The target is a molybdenum-pterin-binding protein, or possibly one domain of it, from an unclassified Eggerthella.

Target sequence: MSARNQIEGAVVAVKDGAVNSHVTIEDESGVRISGSITNEAIEQLGLKEGGKAAAIIKSTNVMVTVG

Starting antibody Fv, with the heavy chain (HC) and light chain (LC) each numbered sequentially: VH: QVQLVQSGAEVKKPGSSVKVSCKASGGNFRKDEIGWVRQAPGQGLEWVGSVYALNGTPNYARKFQGRVTITADKSSNIAYMELTSLRFEDTAVYYCARVNGIVFLSEDPYVTSYMDVWGQGTTVTVSS VL: QSALTQPPSASGSPGQSVTISCTGTYNDDRYLNYVSWYQQHAGKVPKLMIFENSKRASGVPDRFSGSKSGNTASLTVSGLQAEDEADYYCSSYDVKLQSHVFGGGTKLTVL

A model of the two together, with the target as the first chain:
Amino acid sequence: MSARNQIEGAVVAVKDGAVNSHVTIEDESGVRISGSITNEAIEQLGLKEGGKAAAIIKSTNVMVTVG
Amino acid sequence: QVQLVQSGAEVKKPGSSVKVSCKASGGNFRKDEIGWVRQAPGQGLEWVGSVYALNGTPNYARKFQGRVTITADKSSNIAYMELTSLRFEDTAVYYCARVNGIVFLSEDPYVTSYMDVWGQGTTVTVSS
Amino acid sequence: QSALTQPPSASGSPGQSVTISCTGTYNDDRYLNYVSWYQQHAGKVPKLMIFENSKRASGVPDRFSGSKSGNTASLTVSGLQAEDEADYYCSSYDVKLQSHVFGGGTKLTVL
């Protein structure tokens, strides 16, 4: 029942930074998307490798190209 | 229209093991997280654990760590819950349920989790 | 800390409204820890009624409503009908335990 423009999959990498971590999600087709969230959010939301997560992408951040 | 159909009732002796199956149909099992909830006679609902079918990653409630194994077979669309070293207090109805919800990675990250489709339940009776 | 406390029973007459509370140690205002509500008729499987605090599941009448304020979630059933007699459970994902928790259940009786 989720928001529009989302990509759901497994967390395949969490790369720690000082304040933020770089999180990569891989969907069932092998497509990967990465984003940044705070280390506090990762801890409080229980995000970990292997877990199920979704990236929510604002429609204004979606670029469309034609060949 | 996702449906979850569970294996039949089991009668087990203390110290033995039980493996309950949960077959999904009508959806995309590869995307599902299948949870297990039990209910002892006259008692409330108790979370046992779950498995994310895409990669087989389980999550177990602390109470069941070491005694439960929850798996998913993507080729057959069946999730399994195996509970070992059975005790009399493990007598319960065991439900599988599709867990709908996820950690949402956005500017304001959040977690939501709810069980929207339930199997019919499998009665497990532990008696000597 | 992760326990969800519900009254063991609640009752009302047909046509009245009843509110069932679910009190627990939820996260602070910065992180939403959503509550779901389940209805279970005697001898039947649980059924999702409310998710994400206030959203009704498909097919659930609008006389069922949910809300959450601070550490208390509420399920309100208005216009009570005989078929509303059931057990009601709240549930939440406890981030610290990384596990689901259920309230103890409330038996709703329609007089």

All structures and binding changes here come from a model's predictions for each variant, not from measurement.

The first design substitutes I to Q at HC position 102 and V to R at LC position 95. HC I102 lies against target E8, K52, A53 and A54, and LC V95 against Q44 and L45. The pair is predicted to be tolerated, with no real change, and the starting Fv remains the working design. The glutamine keeps only K52 and the arginine just grazes Q44, while HC Y110 reaches I56. The lost contacts may be dispensable, or offset by the new one.

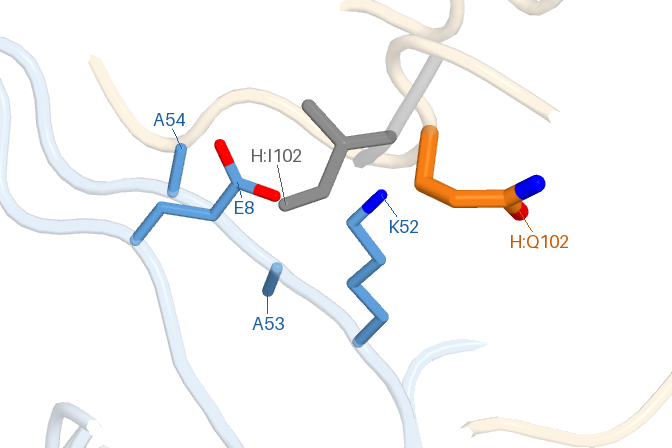
I to Q at HC position 102 beside target E8, K52, A53 and A54, with the old side chain gray, the new one orange and target residues blue. The close-ups each come from a single predicted structure, whose polar contacts are dashed; the discussion ignores those that don't recur across predictions.

Next come Y to I at HC position 52 and Y to W at LC position 93. The HC tyrosine hydrogen bonds to the target G9 backbone and covers G9, A10, G51 and K52, whereas the LC tyrosine has no consistent partner. Predicted affinity increases sharply, and this becomes the working design. HC I52 now rests on G50, and LC W93 lies over L45 and G46, hydrogen bonding to the Q44 backbone. HC V103 also gains backbone pairing with K52. An indole suits this helix end, offering both a broad face and a donor for exposed carbonyls, but either substitution could drive the gain.

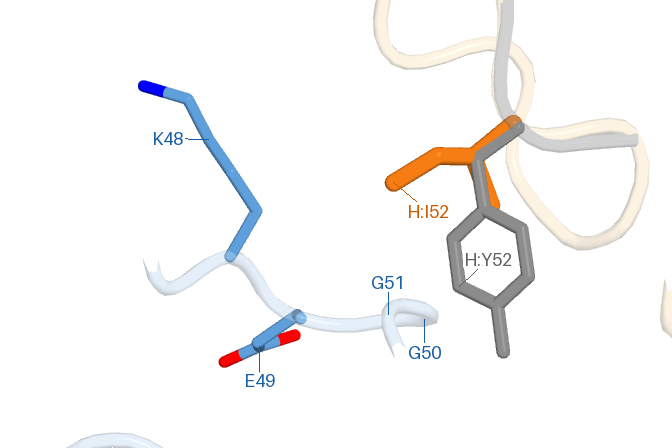
Y to I at HC position 52 near target K48, E49, G50 and G51, with the old binder laid onto the new pose.

HC V103 in CDR-H3 touches target L45 and L47 while its backbone pairs with K52 and A54. Substituting V to F at position 103 is disfavored by the calculation, so valine stays. The ring keeps those interactions and adds A53, and HC L105 and P109 pick up V23 and L45. The contacts do not explain the decline, though a ring may fit less comfortably beside the paired strands.

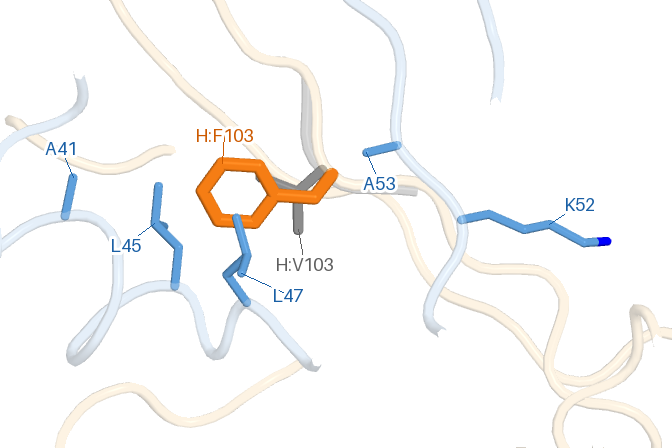
V to F at HC position 103 among target A41, L45, L47, K52 and A53.

Another design combines N to T at HC position 100 with F to L at HC position 104. The asparagine only brushes target K52, while the phenylalanine spans Q6, A54 and I56. This is predicted to be severely damaging and is dropped. The model cannot place the antibody reliably, so there are no new contacts to interpret. Leucine may cover the strand surface less well, but the threonine could also be responsible.

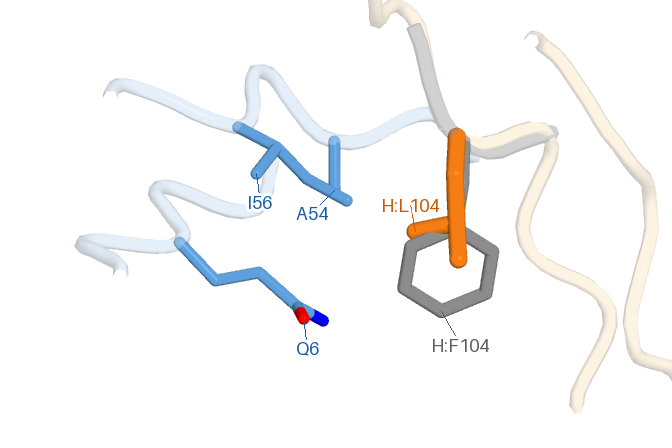
F to L at HC position 104, shown with target Q6, A54 and I56.

V to F at HC position 103 returns, alongside L to E at LC position 97. The valine sits against target L45 and L47, and the leucine has no regular contact. Predicted affinity decreases, and neither substitution is kept. HC F103 additionally reaches I37 and A53, HC F104 loses Q6, and LC E97 finds no partner. The result resembles that of the phenylalanine alone.

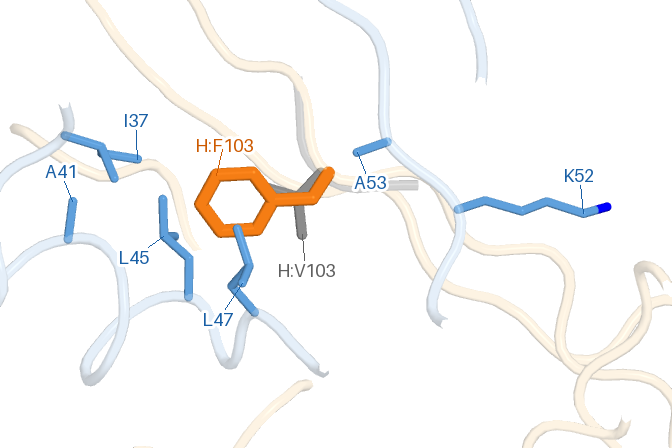
V to F at HC position 103, surrounded by target I37, A41, L45, L47, K52 and A53.

The same V to F at HC position 103 is then paired with V to L at HC position 111. Both valines touch target L45. The calculation disfavors this too, leaving the working design unchanged. HC L111 retains L45, F103 again extends to I37 and A53, and HC E33 forms a salt bridge with K48. These additions do not rescue the design, and the phenylalanine remains the likely liability.

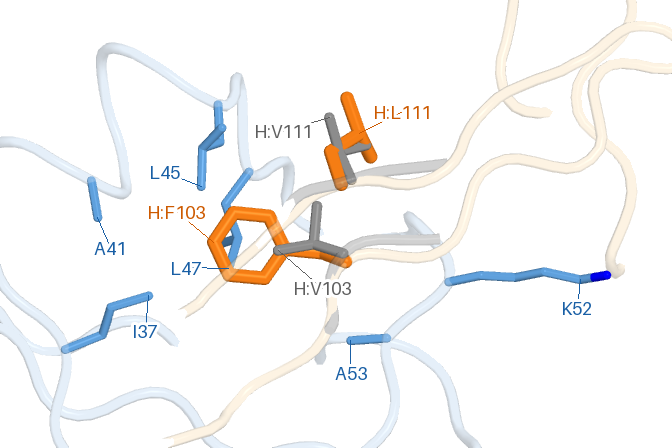
V to F at HC position 103 and V to L at HC position 111, with target I37, A41, L45, L47, K52 and A53.

The next substitutions are K to I at HC position 31 and G to H at HC position 101. The lysine forms a salt bridge with target E28, and the glycine only skims K52. Together they are predicted to strengthen binding, and both enter the working design. HC I31 has no lasting contact, but H101 hydrogen bonds to the backbone of L45 and G46, and HC I52 gains K48. The histidine plausibly satisfies exposed backbone groups where the target helix ends, which glycine has no side chain to reach.

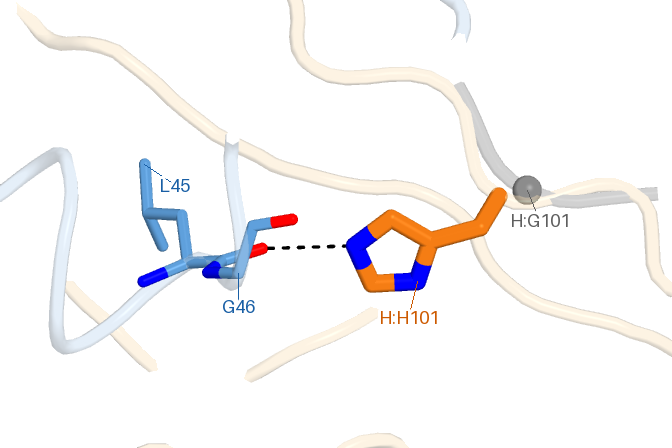
G to H at HC position 101 next to target L45 and G46.

Substituting I to K at HC position 31 then restores the original residue in place of an isoleucine with no target partner. The reversal is predicted to be advantageous and is carried forward. The lysine only hovers near E28 and K52, without a steady salt bridge, so it may simply suit an exposed site better. This also isolates HC H101 as the source of the preceding gain.

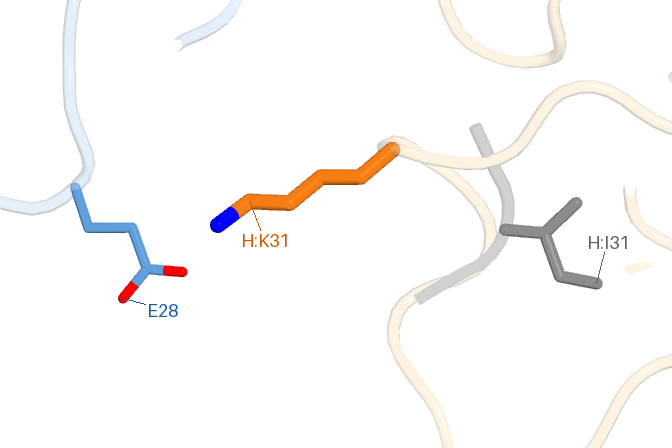
I to K at HC position 31 near target E28, with the old binder laid onto the new pose.

N to H at HC position 55 is tried with Y to I at HC position 110. The asparagine hydrogen bonds to the target E49 backbone, and the tyrosine has only a glancing contact with L45. Predicted affinity falls steeply, so both are discarded. HC H55 leans on E49 without the hydrogen bond, HC T57 loses K48, and I110 remains marginal. A poorer fit of CDR-H2 to this target loop is plausible, although position 110 might matter for the shape of CDR-H3.

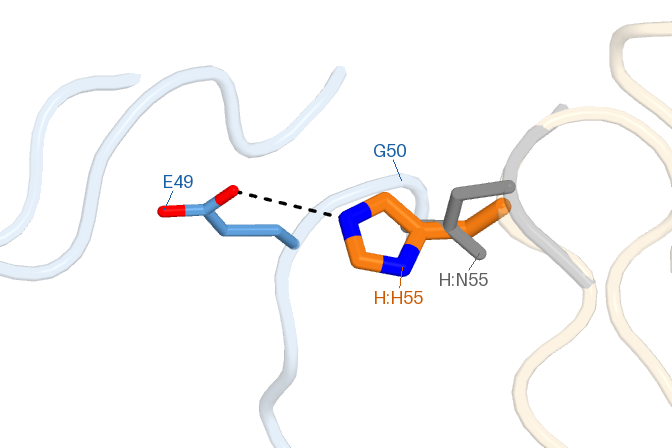
N to H at HC position 55 beside target E49 and G50.

The following design carries T to Y at HC position 57 and W to I at LC position 93. The threonine contacts target K48, and the tryptophan covers L45 and G46 while bonding to the Q44 backbone. The calculation strongly disfavors the pair, and it is set aside. HC Y57 keeps K48, but LC I93 disengages and HC H101 loses its bond to G46. New hydrogen bonds from LC R30 and Q98 do not compensate. Losing the indole is the likelier cause, since isoleucine has neither its reach nor its donor.

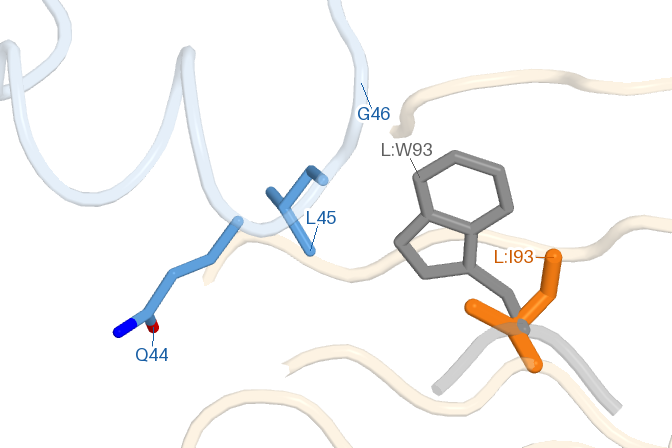
W to I at LC position 93, shown with target Q44, L45 and G46.

L to H at HC position 105 replaces a leucine nestled against target V23, A53 and A54, whose backbone pairs with A54 and I56. This single substitution is predicted to weaken binding greatly, and leucine is retained. The pairing survives, but the histidine shifts to S36 and I37, hydrogen bonding to the S36 backbone. HC P109 loses I37 and H101 loses G46. A polar ring is probably a poor replacement for an aliphatic group on this hydrophobic patch.

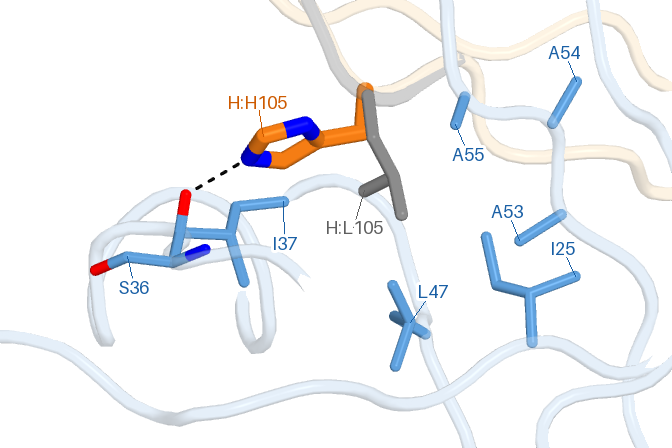
L to H at HC position 105 amid target I25, S36, I37, L47, A53, A54 and A55.

Next, H to Q at HC position 101 accompanies F to I at HC position 104. The histidine bonds to the backbone of target L45 and G46, and the phenylalanine lies across Q6, A54 and I56. A large decrease in predicted affinity leaves the working design as it is. HC Q101 makes only faint contacts, I104 holds just I56, and LC W93 comes off L45 and G46. Both the helix end and the strand appear less well held, so the cost cannot be assigned to one substitution.

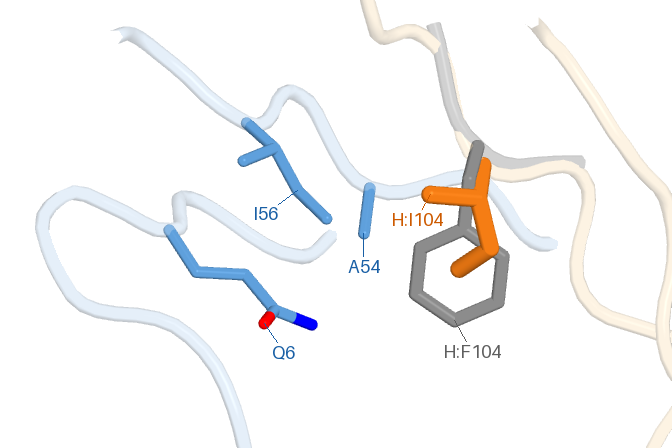
F to I at HC position 104 near target Q6, A54 and I56.

V to P at HC position 103 comes with Q to G at LC position 98. The valine contacts target L45 and L47 and pairs with the K52 and A54 backbone, while the glutamine touches E43. The combination is predicted to be highly damaging and is not adopted. No dependable binding mode emerges. Proline lacks an amide hydrogen and could well disrupt the strand pairing, though the glycine's effect is not separated.

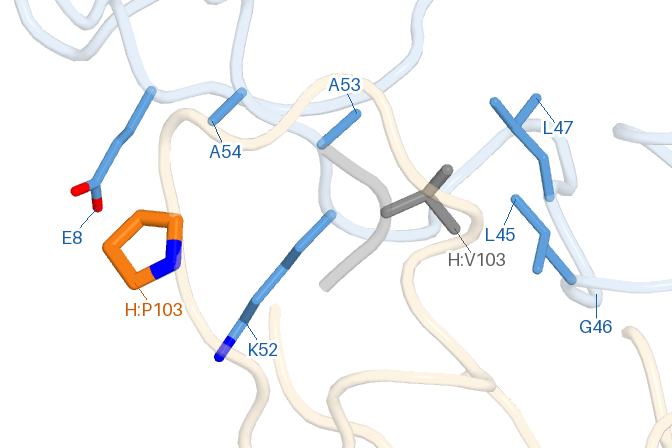
V to P at HC position 103 with target E8, L45, G46, L47, K52, A53 and A54, the variant laid onto the earlier design's pose.

Another pairing is I to Q at HC position 52 and H to E at HC position 101. The isoleucine rests on target K48 and G50, and the histidine engages the L45 and G46 backbone. Predicted affinity drops substantially, and both existing residues stay. Neither replacement makes firm contact, and LC W93 loses L45. A charged glutamate cannot donate to backbone carbonyls, and glutamine may settle less well on the loop than isoleucine.

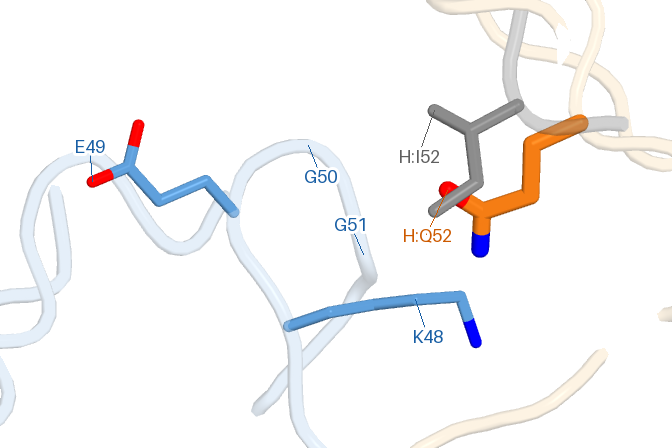
I to Q at HC position 52 beside target K48, E49, G50 and G51.

F to H at HC position 104 is combined with W to Y at LC position 93. The phenylalanine covers target Q6, A54 and I56, and the tryptophan engages Q44, L45 and G46. This is predicted to weaken binding and is not taken forward. HC H104 only grazes its partners, while LC Y93 keeps L45 but loses G46 and the Q44 hydrogen bond. Aromaticity alone seems insufficient at one or both sites.

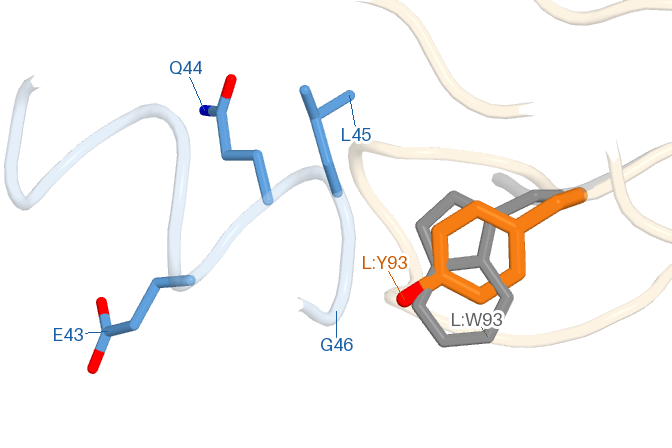
W to Y at LC position 93, with target E43, Q44, L45 and G46.

I to N at HC position 52 is tested with E to D at HC position 107. The isoleucine touches target K48 and G50, and the glutamate forms a salt bridge with K58. The design is heavily disfavored by the calculation, and the working design stands. HC D107 preserves the bridge and N52 bonds to the G50 backbone, but HC T57 loses K48 and H101 loses G46. Trading nonpolar contact for a hydrogen bond at position 52 may be costly, though the shorter acid could contribute.

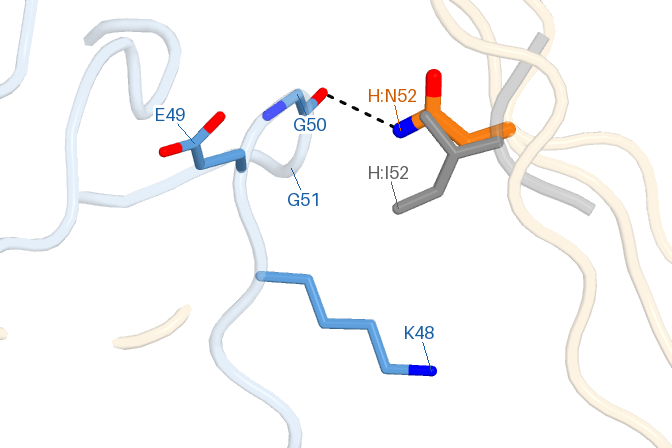
I to N at HC position 52 near target K48, E49, G50 and G51.

L to S at HC position 105 is joined by Y to H at HC position 110. The leucine sits against target V23, A53 and A54, and the tyrosine is at the margin of L45. The calculation predicts much weaker binding, so neither is kept. HC S105 maintains backbone pairing but loses the side-chain packing, H110 stays peripheral, and HC P109 moves from I37 to A41. As with histidine at 105, the hydrophobic patch probably lacks a suitable partner.

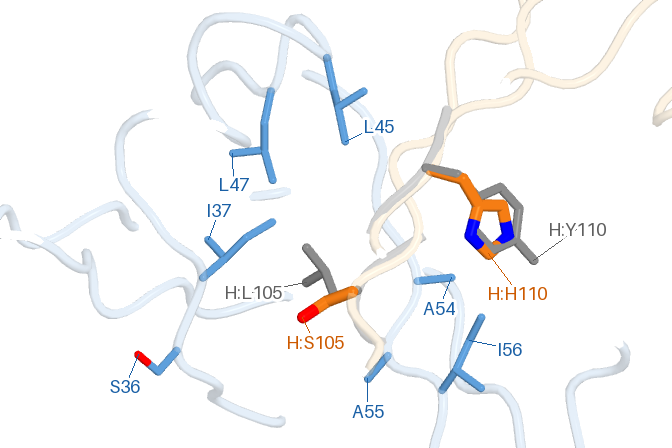
L to S at HC position 105 and Y to H at HC position 110, with target S36, I37, L45, L47, A54, A55 and I56.

The best design overall carries Y to I at HC position 52, G to H at HC position 101 and Y to W at LC position 93. It has a confidently modelled interface and is predicted to bind far more strongly than the starting Fv.

Its sequence is: VH: QVQLVQSGAEVKKPGSSVKVSCKASGGNFRKDEIGWVRQAPGQGLEWVGSVIALNGTPNYARKFQGRVTITADKSSNIAYMELTSLRFEDTAVYYCARVNHIVFLSEDPYVTSYMDVWGQGTTVTVSS VL: QSALTQPPSASGSPGQSVTISCTGTYNDDRYLNYVSWYQQHAGKVPKLMIFENSKRASGVPDRFSGSKSGNTASLTVSGLQAEDEADYYCSSWDVKLQSHVFGGGTKLTVL

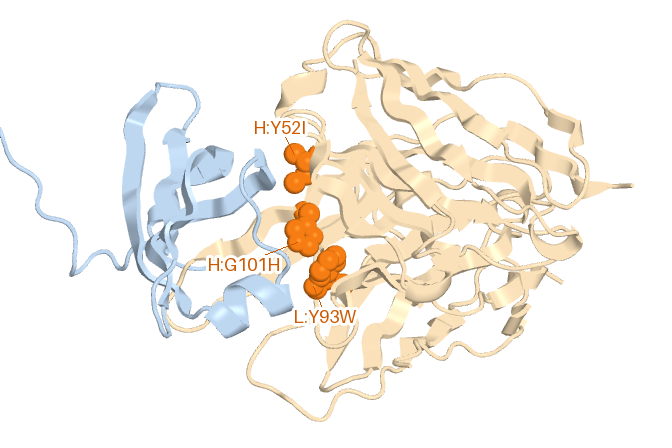
The whole final complex, with the target pale blue, the binder pale orange and side chains that differ from the start as orange spheres.

Against this target, the predictions favor a CDR-H3 that pairs its backbone with K52, A54 and I56 and covers the adjoining nonpolar surface. That means a compact valine at HC 103 against L45 and L47, leucine at HC 105 against V23, A53 and A54, and probably phenylalanine at HC 104. They also favor rings that can donate hydrogen bonds to the backbone from Q44 to G46, namely histidine at HC 101 and, less cleanly isolated, tryptophan at LC 93. Along the target loop from K48 to G50, the preferred design has isoleucine at HC 52, asparagine at 55 and threonine at 57, with salt bridges elsewhere from HC E107 to K58 and LC R30 to E40.

The calculations argue against phenylalanine at HC 103, polar residues at 105 and isoleucine in place of lysine at 31. From combined substitutions alone, they also discourage proline at HC 103, polar replacements at 52, glutamine or glutamate at 101, and smaller side chains at HC 104 or LC 93. Extra contacts do not by themselves raise predicted affinity.